# Designing a minibinder against immunity protein Imm1

The target is immunity protein Imm1 from Actinomycetes, possibly a single domain of it.

Target sequence: MMALAGLGDSPPCRDHGDRQRDSVGRMSVRAGLWSGLPDFDSAEHRYRVVACPADVDLLIEALGVPGCNDATLEHFGRDTDDEGECDHSVVLAVRGAWGYLHYVDPDFSGWPVGDERAPHVNEAYTDFPPGVGVPLEVLRALVLEFLETARRPDAVRWYTEADLFPSWRTRRSAIPD

Starting binder: MTILKFIKLKKKVFERLEKSGGEDNPRLKAIFDSYIESKKDGFLSPRDFFQDNYEEIEKALKE

The two are predicted to dock like this:
């Protein structure tokens, strides 16, 4: 039923279980891309489906266009039928020659151990801590592994929240958990 | 809030504001403007801001 443009309309985490046993798209990702933020008069939020390495290349190219803020990836292969909600998120950004990735699922939240030379991304919408930027070929490998496995990539070492944000746990104004 | 809840809530806020720049939701727009000012100061992280203003954000999203 989904035309190419329509293939990006369905949330990948909600209804994939209705597919036939020879279903298509279980190894695919919906990417939601923001550009133009924080100016809502010119901002755009668009979806695309990423299903193969060529789609990953096009996604990374799109993220590198000036004005593209980030993309949030949701993998169609993860089962969400019990709760109706996607249980993970992968956020990507590209700034110059540097790639950024934040992986989140119920058991883990973290960023690649990256290069000190990569800039700190601290923008109105898009945020990545210092030290987590990687070369674009590394970003590509991470996205490909996520596409193929629907799980946290193993190709890099990872910082956890505690590694990067220890002060929030000791500040009076920090959010209690 | 958990990081996943924060990411999803932030996305909801930005999606709601995209519709009309917030003209049809002045409460949410005011919260967003406060968020931008808070981010310039760097006093609160984005997650802390959304946590501190959670109830107001949720109320505004229902409008």
């Amino acid at each position: 039923m989904m035309a190419l443009a329509g293939l990006g309309d369905s949330p990948p985490c909600r209804d994939h279980g209705d597919r036939q046993r020879d279903s298509v798209g279980r190894m695919s990702v919906r990417a939601g891309l923001w550009s133009g933020l924080p100016d809502f008069d010119s901002a755009e939020h668009r979806y695309r489906v990423v299903a193969c390495p060529a789609d990953v290349d096009l996604l990374i190219e799109a993220l590198g266009v000036p004005g593209c803020n980030d993309a949030t990836l949701e993998h169609f292969g993860r089962d969400t039928d019990d709760e109706g909600e996607c249980d993970h998120s992968v956020v990507l950004a590209v700034r110059g020659a540097w790639g950024y990735l934040h992986y989140v699922d119920p058991d883990f939240s973290g960023w690649p151990v990256g290069d000190e030379r990569a800039p700190h991304v601290n923008e109105a919408y898009t945020d990545f801590p210092p030290g987590v930027g990687v070369p674009l070929e590394v970003l590509r490998a991470l996205v490909l592994e996520f596409l193929e496995t629907a799980r946290r990539p193993d190709a890099v070492r990872w910082y956890t929240e505690a590694d990067l944000f220890p002060s929030w746990r000791t500040r009076r104004s920090a959010i209690p958990d | 809030m958990t990081i996943l809840k924060f990411i999803k809530l932030k996305k909801k806020v930005f999606e709601r504001l995209e519709k009309s720049g917030g003209e049809d939701n002045p409460r949410l727009k005011a919260i967003f403007d406060s968020y931008i000012e808070s981010k310039k100061d760097g006093f609160l992280s984005p997650r802390d801001f959304f946590q501190d203003n959670y109830e107001e954000i949720e109320k505004a999203l229902k409008e």

All structures and outcomes here are computed predictions, with no measurements behind them.

## F14K

Problem: F14, in the binder's first helix, rests against target W34, L37, F40 and Y125. How does lysine fare there?

Solution: Predicted binding is weaker, so the starting design remains the incumbent, the best so far. In a shifted pose, K14 keeps target W34 and Y125 but loses L37 and F40. A slim, charged side chain probably covers this hydrophobic patch poorly.

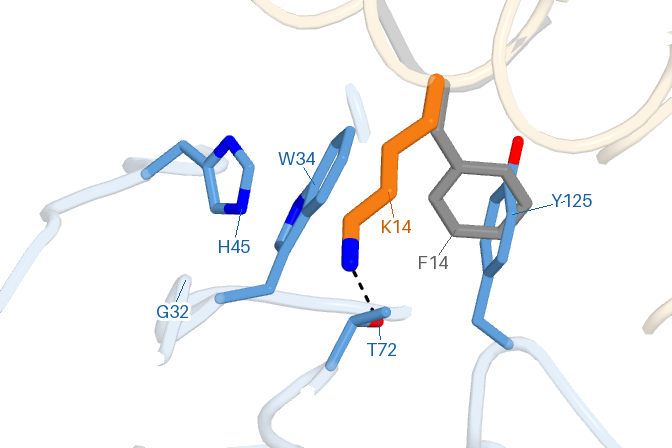
F14K near target W34 and Y125, with the old binder overlaid on the new pose, the old side chain gray, the new orange and target residues blue. The close-ups each come from a single predicted structure, whose polar contacts are dashed; the text goes by what most predictions agree on, which may be fewer bonds.

## L17I

Problem: Binder L17, a helical turn along, leans on target F40. What happens with its isomer, isoleucine?

Solution: The mutant underperforms in silico. The binder shifts, I17 only grazes target Y125, and binder K10 loses its hydrogen bond to that residue. Branching nearer the backbone may hinder the reach to F40.

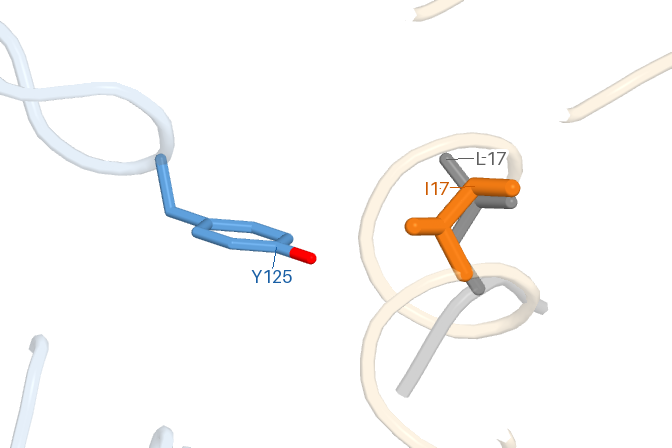
L17I beside target Y125, with the old binder overlaid on the new pose.

## I3L

Problem: Early in the first helix, binder I3 touches target H102, V104 and E161. What does leucine do?

Solution: The calculation disfavors it. The pose moves, and L3 meets target H102 and S109, leaving V104 and E161. Both side chains are hydrophobic, so shape is the likely cause.

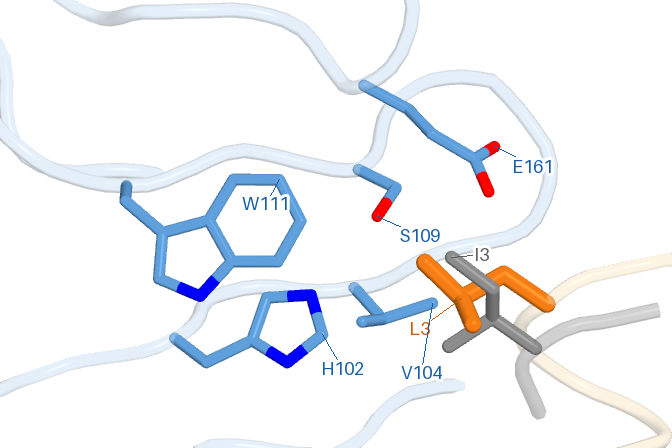
I3L among target H102, V104, S109 and E161.

## F14W

Problem: What follows when binder F14, lying against target W34, L37, F40 and Y125, becomes tryptophan?

Solution: The modelled interface deteriorates. W14 keeps the same partners, but the binder moves and its K8 loses a hydrogen bond to the backbone of target C86. Accommodating the larger ring may displace the helix.

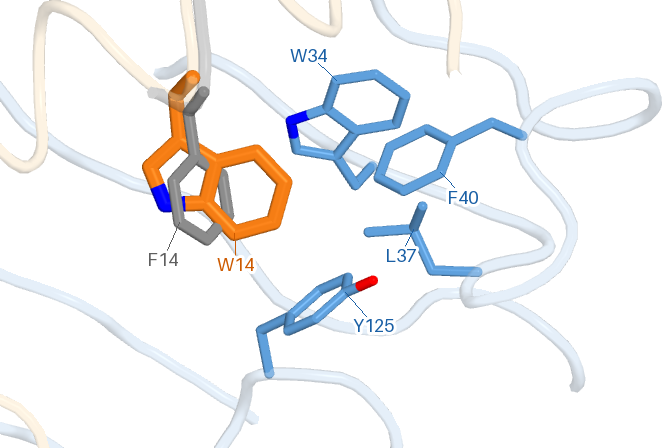
F14W with target W34, L37, F40 and Y125, the old binder overlaid on the new pose.

## K11Q

Problem: Binder K11, in the first helix, sits near the likewise positive target R30. How does glutamine compare?

Solution: Predicted binding is stronger, and K11Q joins the incumbent. Q11 touches and hydrogen-bonds to target T72, while binder E15 gains a hydrogen bond to target H45. The neutral amide probably relieves repulsion while suiting the polar surroundings.

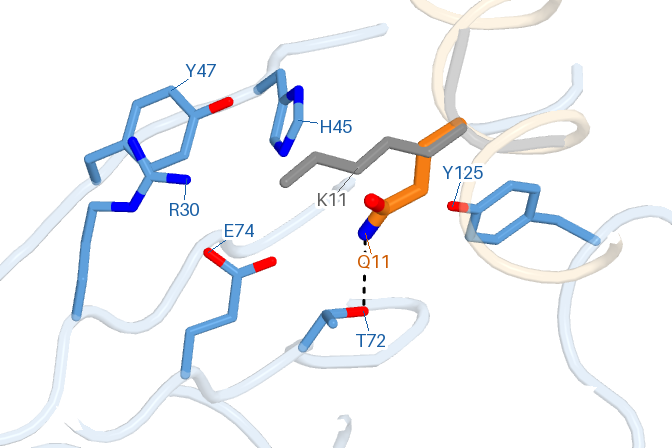
K11Q near target R30, H45 and T72.

## T2Q + I3L + F32I

Problem: Binder T2, in a loop, has no lasting partner. I3 touches target V104, S109 and E161, and F32, in the binder's second helix, meets target F40. What do these changes do together?

Solution: The mutant is inferior by the score. Q2 brushes target R172, L3 retains only E161, and I32 still meets F40. I3L was disfavored alone and may contribute, but the effects cannot be separated.

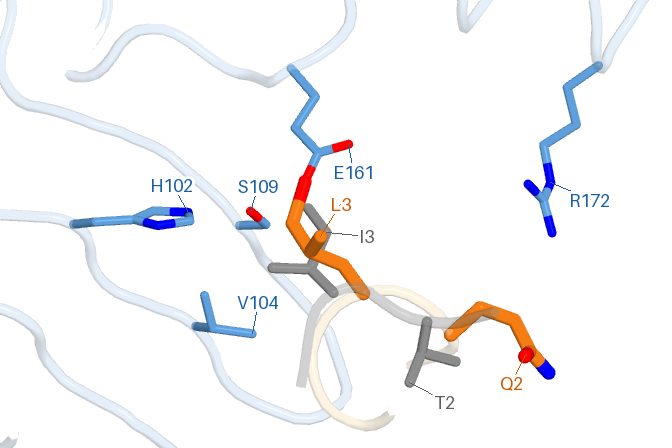
I3L and T2Q with target V104, S109, E161 and R172.

## L17Q

Problem: Binder L17 contacts the ring of target F40. What is the effect of glutamine?

Solution: The modelled interface deteriorates sharply. In an altered pose, Q17 leaves F40 and just skims target Y125, while binder K10 loses its hydrogen bond there. A polar amide seems a poor substitute for leucine against this ring.

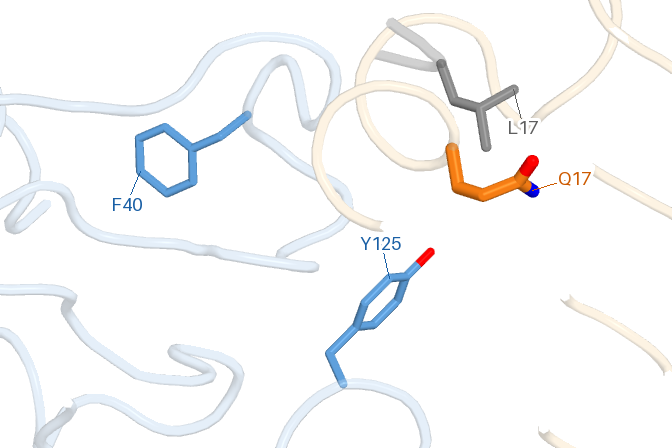
L17Q beside target F40 and Y125.

## E18V

Problem: Binder E18, late in the first helix, rests on target W34. How does valine fare?

Solution: It outperforms the incumbent in silico and is carried forward. V18 keeps W34 and adds target F40 and A43, and binder K29 also reaches F40. A compact nonpolar group probably suits this aromatic patch better than a carboxylate.

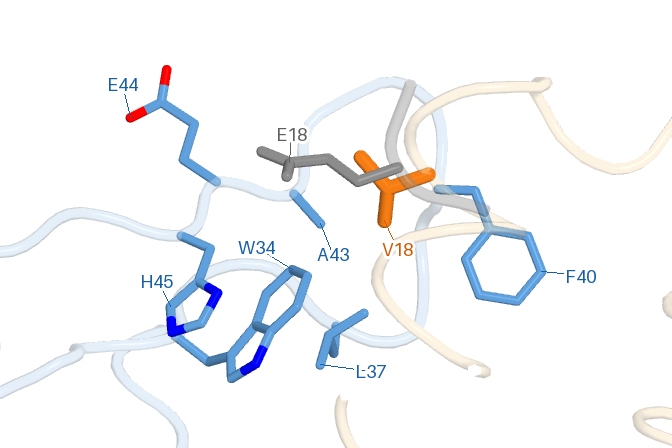
E18V among target W34, F40 and A43.

## K29N

Problem: In the second helix, binder K29 now touches target F40. What happens with asparagine?

Solution: Predicted binding is about the same, and the incumbent keeps K29. N29 makes no lasting contact, while binder D52 gains a salt bridge to target R172. The lysine contact may be dispensable, or its loss offset.

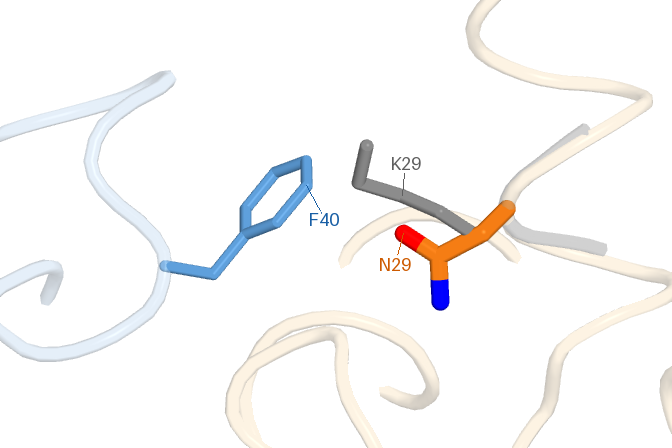
K29N with target F40.

## K10A

Problem: Binder K10, in the first helix, lies along target Y125 and hydrogen-bonds to its backbone. What does alanine do?

Solution: The calculation strongly disfavors it. A10 loses touch with the target, and binder F14 slips from target L37 and F40. Lysine's long chain and terminal amine probably anchor this stretch of helix.

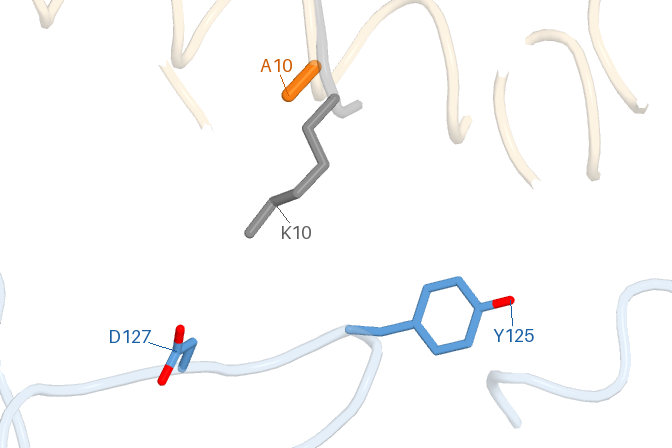
K10A with target Y125 and D127.

## I3V + I7E + S45A

Problem: In the binder's first helix, I3 contacts target V104, S109 and E161, and I7 grazes target S89, V91 and V104. Binder S45, in the third helix, has no stable partner. How does this mutant compare?

Solution: It is superior by the score and becomes the incumbent. V3 keeps target V104 and S109, E7 settles against S89, and A45 stays free. The pose shifts, bringing binder L4 onto target V104 and P106. This reseating may explain the gain, but no single change can be credited.

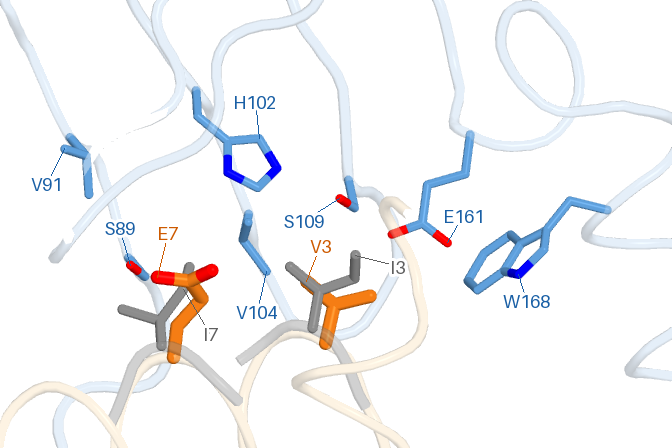
I3V and I7E with target S89, V104, S109 and E161.

## L17H

Problem: Binder L17 still rests on target F40 in the new incumbent. What results from histidine?

Solution: Predicted binding is weaker. H17 maintains the contact, but binder F14 loses target W34 and A124. The more polar, differently shaped side chain may disturb the neighbouring packing.

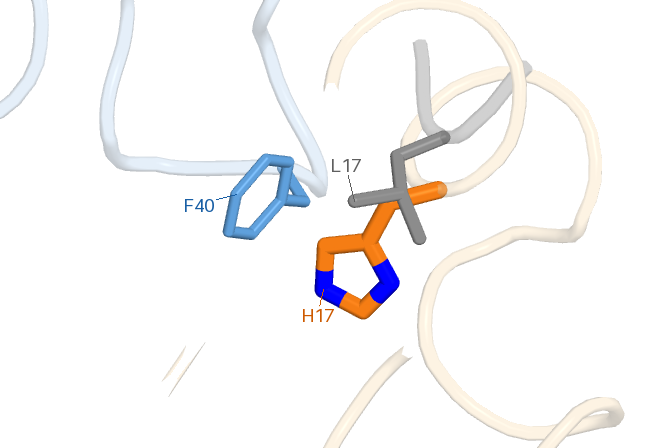
L17H beside target F40.

## L17E

Problem: What if glutamate takes the place of binder L17 against target F40?

Solution: The mutant underperforms by a wide margin in silico. E17 still touches F40, but binder F14 parts from target W34 and L37. Holding a charge against a nonpolar ring, partly out of water, is probably costly.

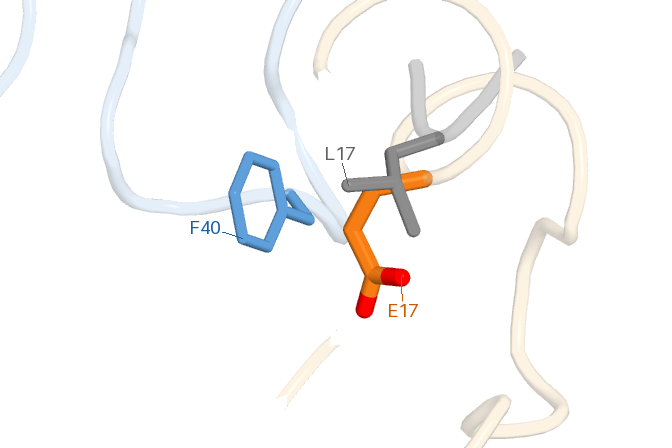
L17E beside target F40.

## K5T + L17K + R47E

Problem: In the binder's first helix, K5 forms a salt bridge with target E83 and L17 meets target F40. In its third, R47 pairs with target E161, close to the positive target R169. What is the combined effect?

Solution: Predicted binding is much weaker. The pose moves, T5 loses the bridge, and K17 stays on F40. E47 touches target F165 but sits near the equally negative E161. Broken charge pairs and a charge at position 17 are all plausible causes, none isolated here.

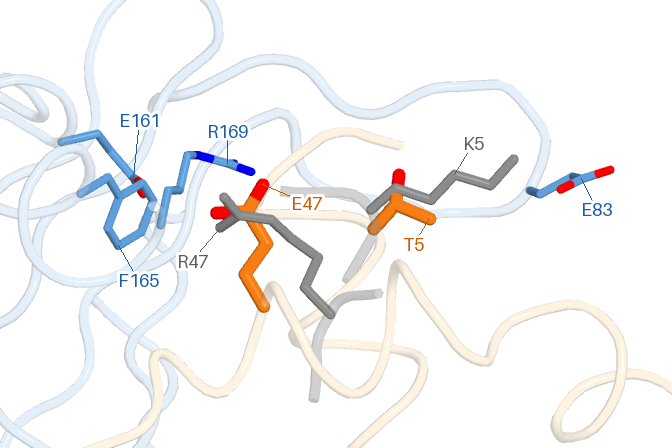
R47E and K5T with target E83, E161, F165 and R169.

## K8P

Problem: Binder K8, in the first helix, forms a salt bridge with target E74, touches C86 and hydrogen-bonds to the backbone of H88. How does proline fare?

Solution: The modelled interface deteriorates greatly. P8 merely brushes target E85, the binder shifts, and its K12 loses a salt bridge to E85. Proline lacks lysine's charge and reach, and probably distorts the helix too.

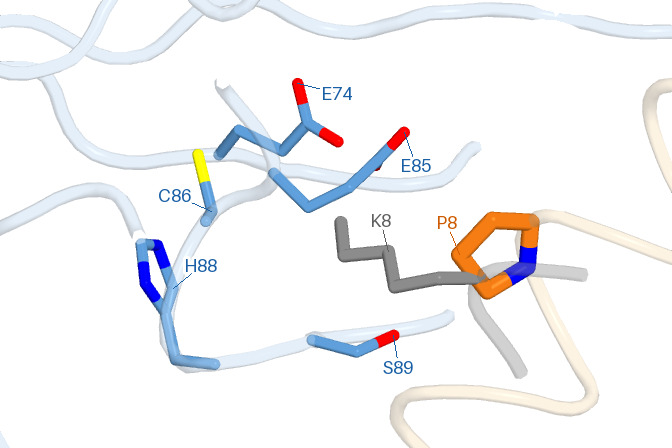
K8P among target E74, E85, C86 and H88.

## L17D

Problem: Binder L17, the neighbour of target F40, becomes aspartate. What follows?

Solution: The mutant is far inferior by the score. D17 touches F40 in a shifted pose, but binder K10 loses target Y125 and binder F14 loses target W34. As with glutamate, a carboxylate appears to unsettle the hydrophobic cluster.

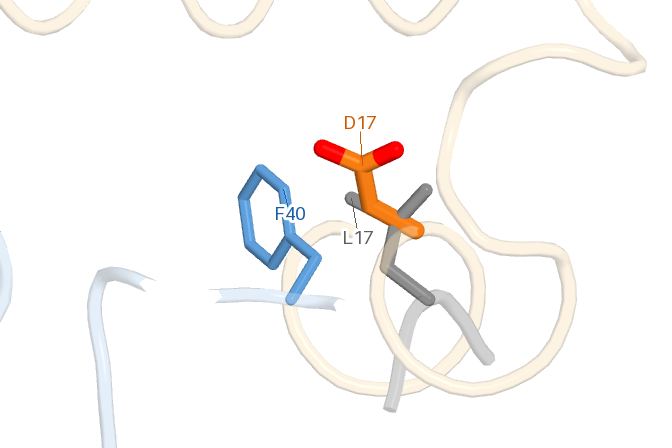
L17D beside target F40.

## F32N

Problem: Binder F32 reaches target F40 from the second helix. How does asparagine compare?

Solution: It is disfavored by the calculation. N32 keeps F40 and both touches and hydrogen-bonds to target Y125, yet binder K10 loses its bond to the Y125 backbone. The new contacts may not repay that loss and the removal of an aromatic ring.

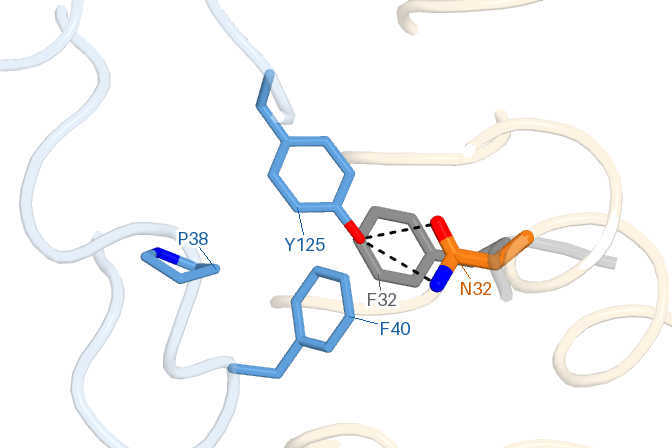
F32N with target P38, F40 and Y125.

## Y35M

Problem: Binder Y35, in the second helix, hydrogen-bonds to the backbone of target A124. What does methionine do?

Solution: Predicted binding is far weaker. M35 has no hydroxyl and makes only glancing contact with A124. Binder Q11 and E15 gain hydrogen bonds without making up the difference, which suggests that tyrosine is an important anchor here.

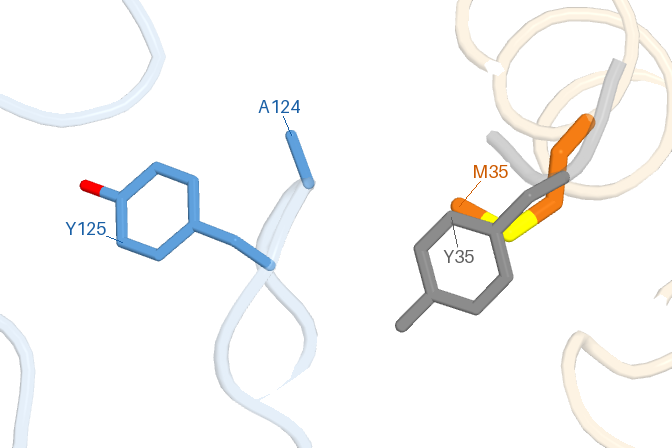
Y35M near target A124 and Y125.

## The final design

The best design carries I3V + I7E + K11Q + E18V + S45A. It far outperforms the starting binder in silico, and its interface is predicted with confidence.

Final binder: MTVLKFEKLKQKVFERLVKSGGEDNPRLKAIFDSYIESKKDGFLAPRDFFQDNYEEIEKALKE

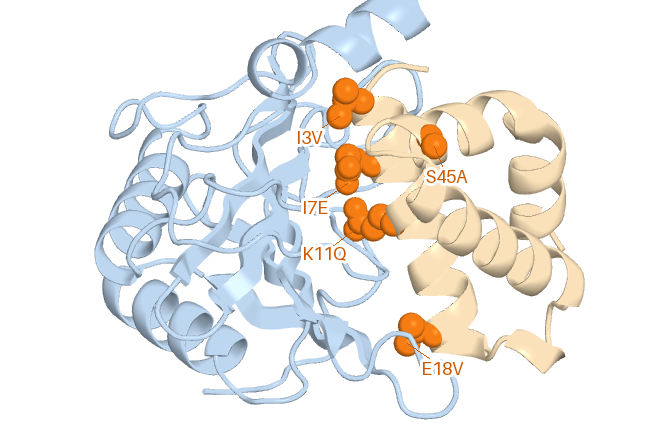
The final complex, with the target pale blue, the binder pale orange and side chains that differ from the start as orange spheres.

## What Imm1 wants from a binder

The predictions favor a closely fitted hydrophobic face over target W34, L37, F40 and Y125, built from binder F14, L17, V18 and F32. Beside it, they favor binder K10 and Y35, which can hydrogen-bond to the target backbone at Y125 and A124.

Along the first helix, the calculation prefers neutral glutamine to lysine at binder position 11, near target R30 and T72, and lysine to proline at 8, facing target E74. The best model also pairs binder K5, K12 and R47 with target E83, E85 and E161, and sets binder V3 and L4 on target V104. Binder V3, E7 and A45 are supported only as a group.

The predictions argue against polar or charged residues at binder position 17, lysine at 14, asparagine at 32 and removal of either backbone anchor. Even the conservative changes I3L, F14W and L17I are disfavored, so shape appears to matter alongside hydrophobicity.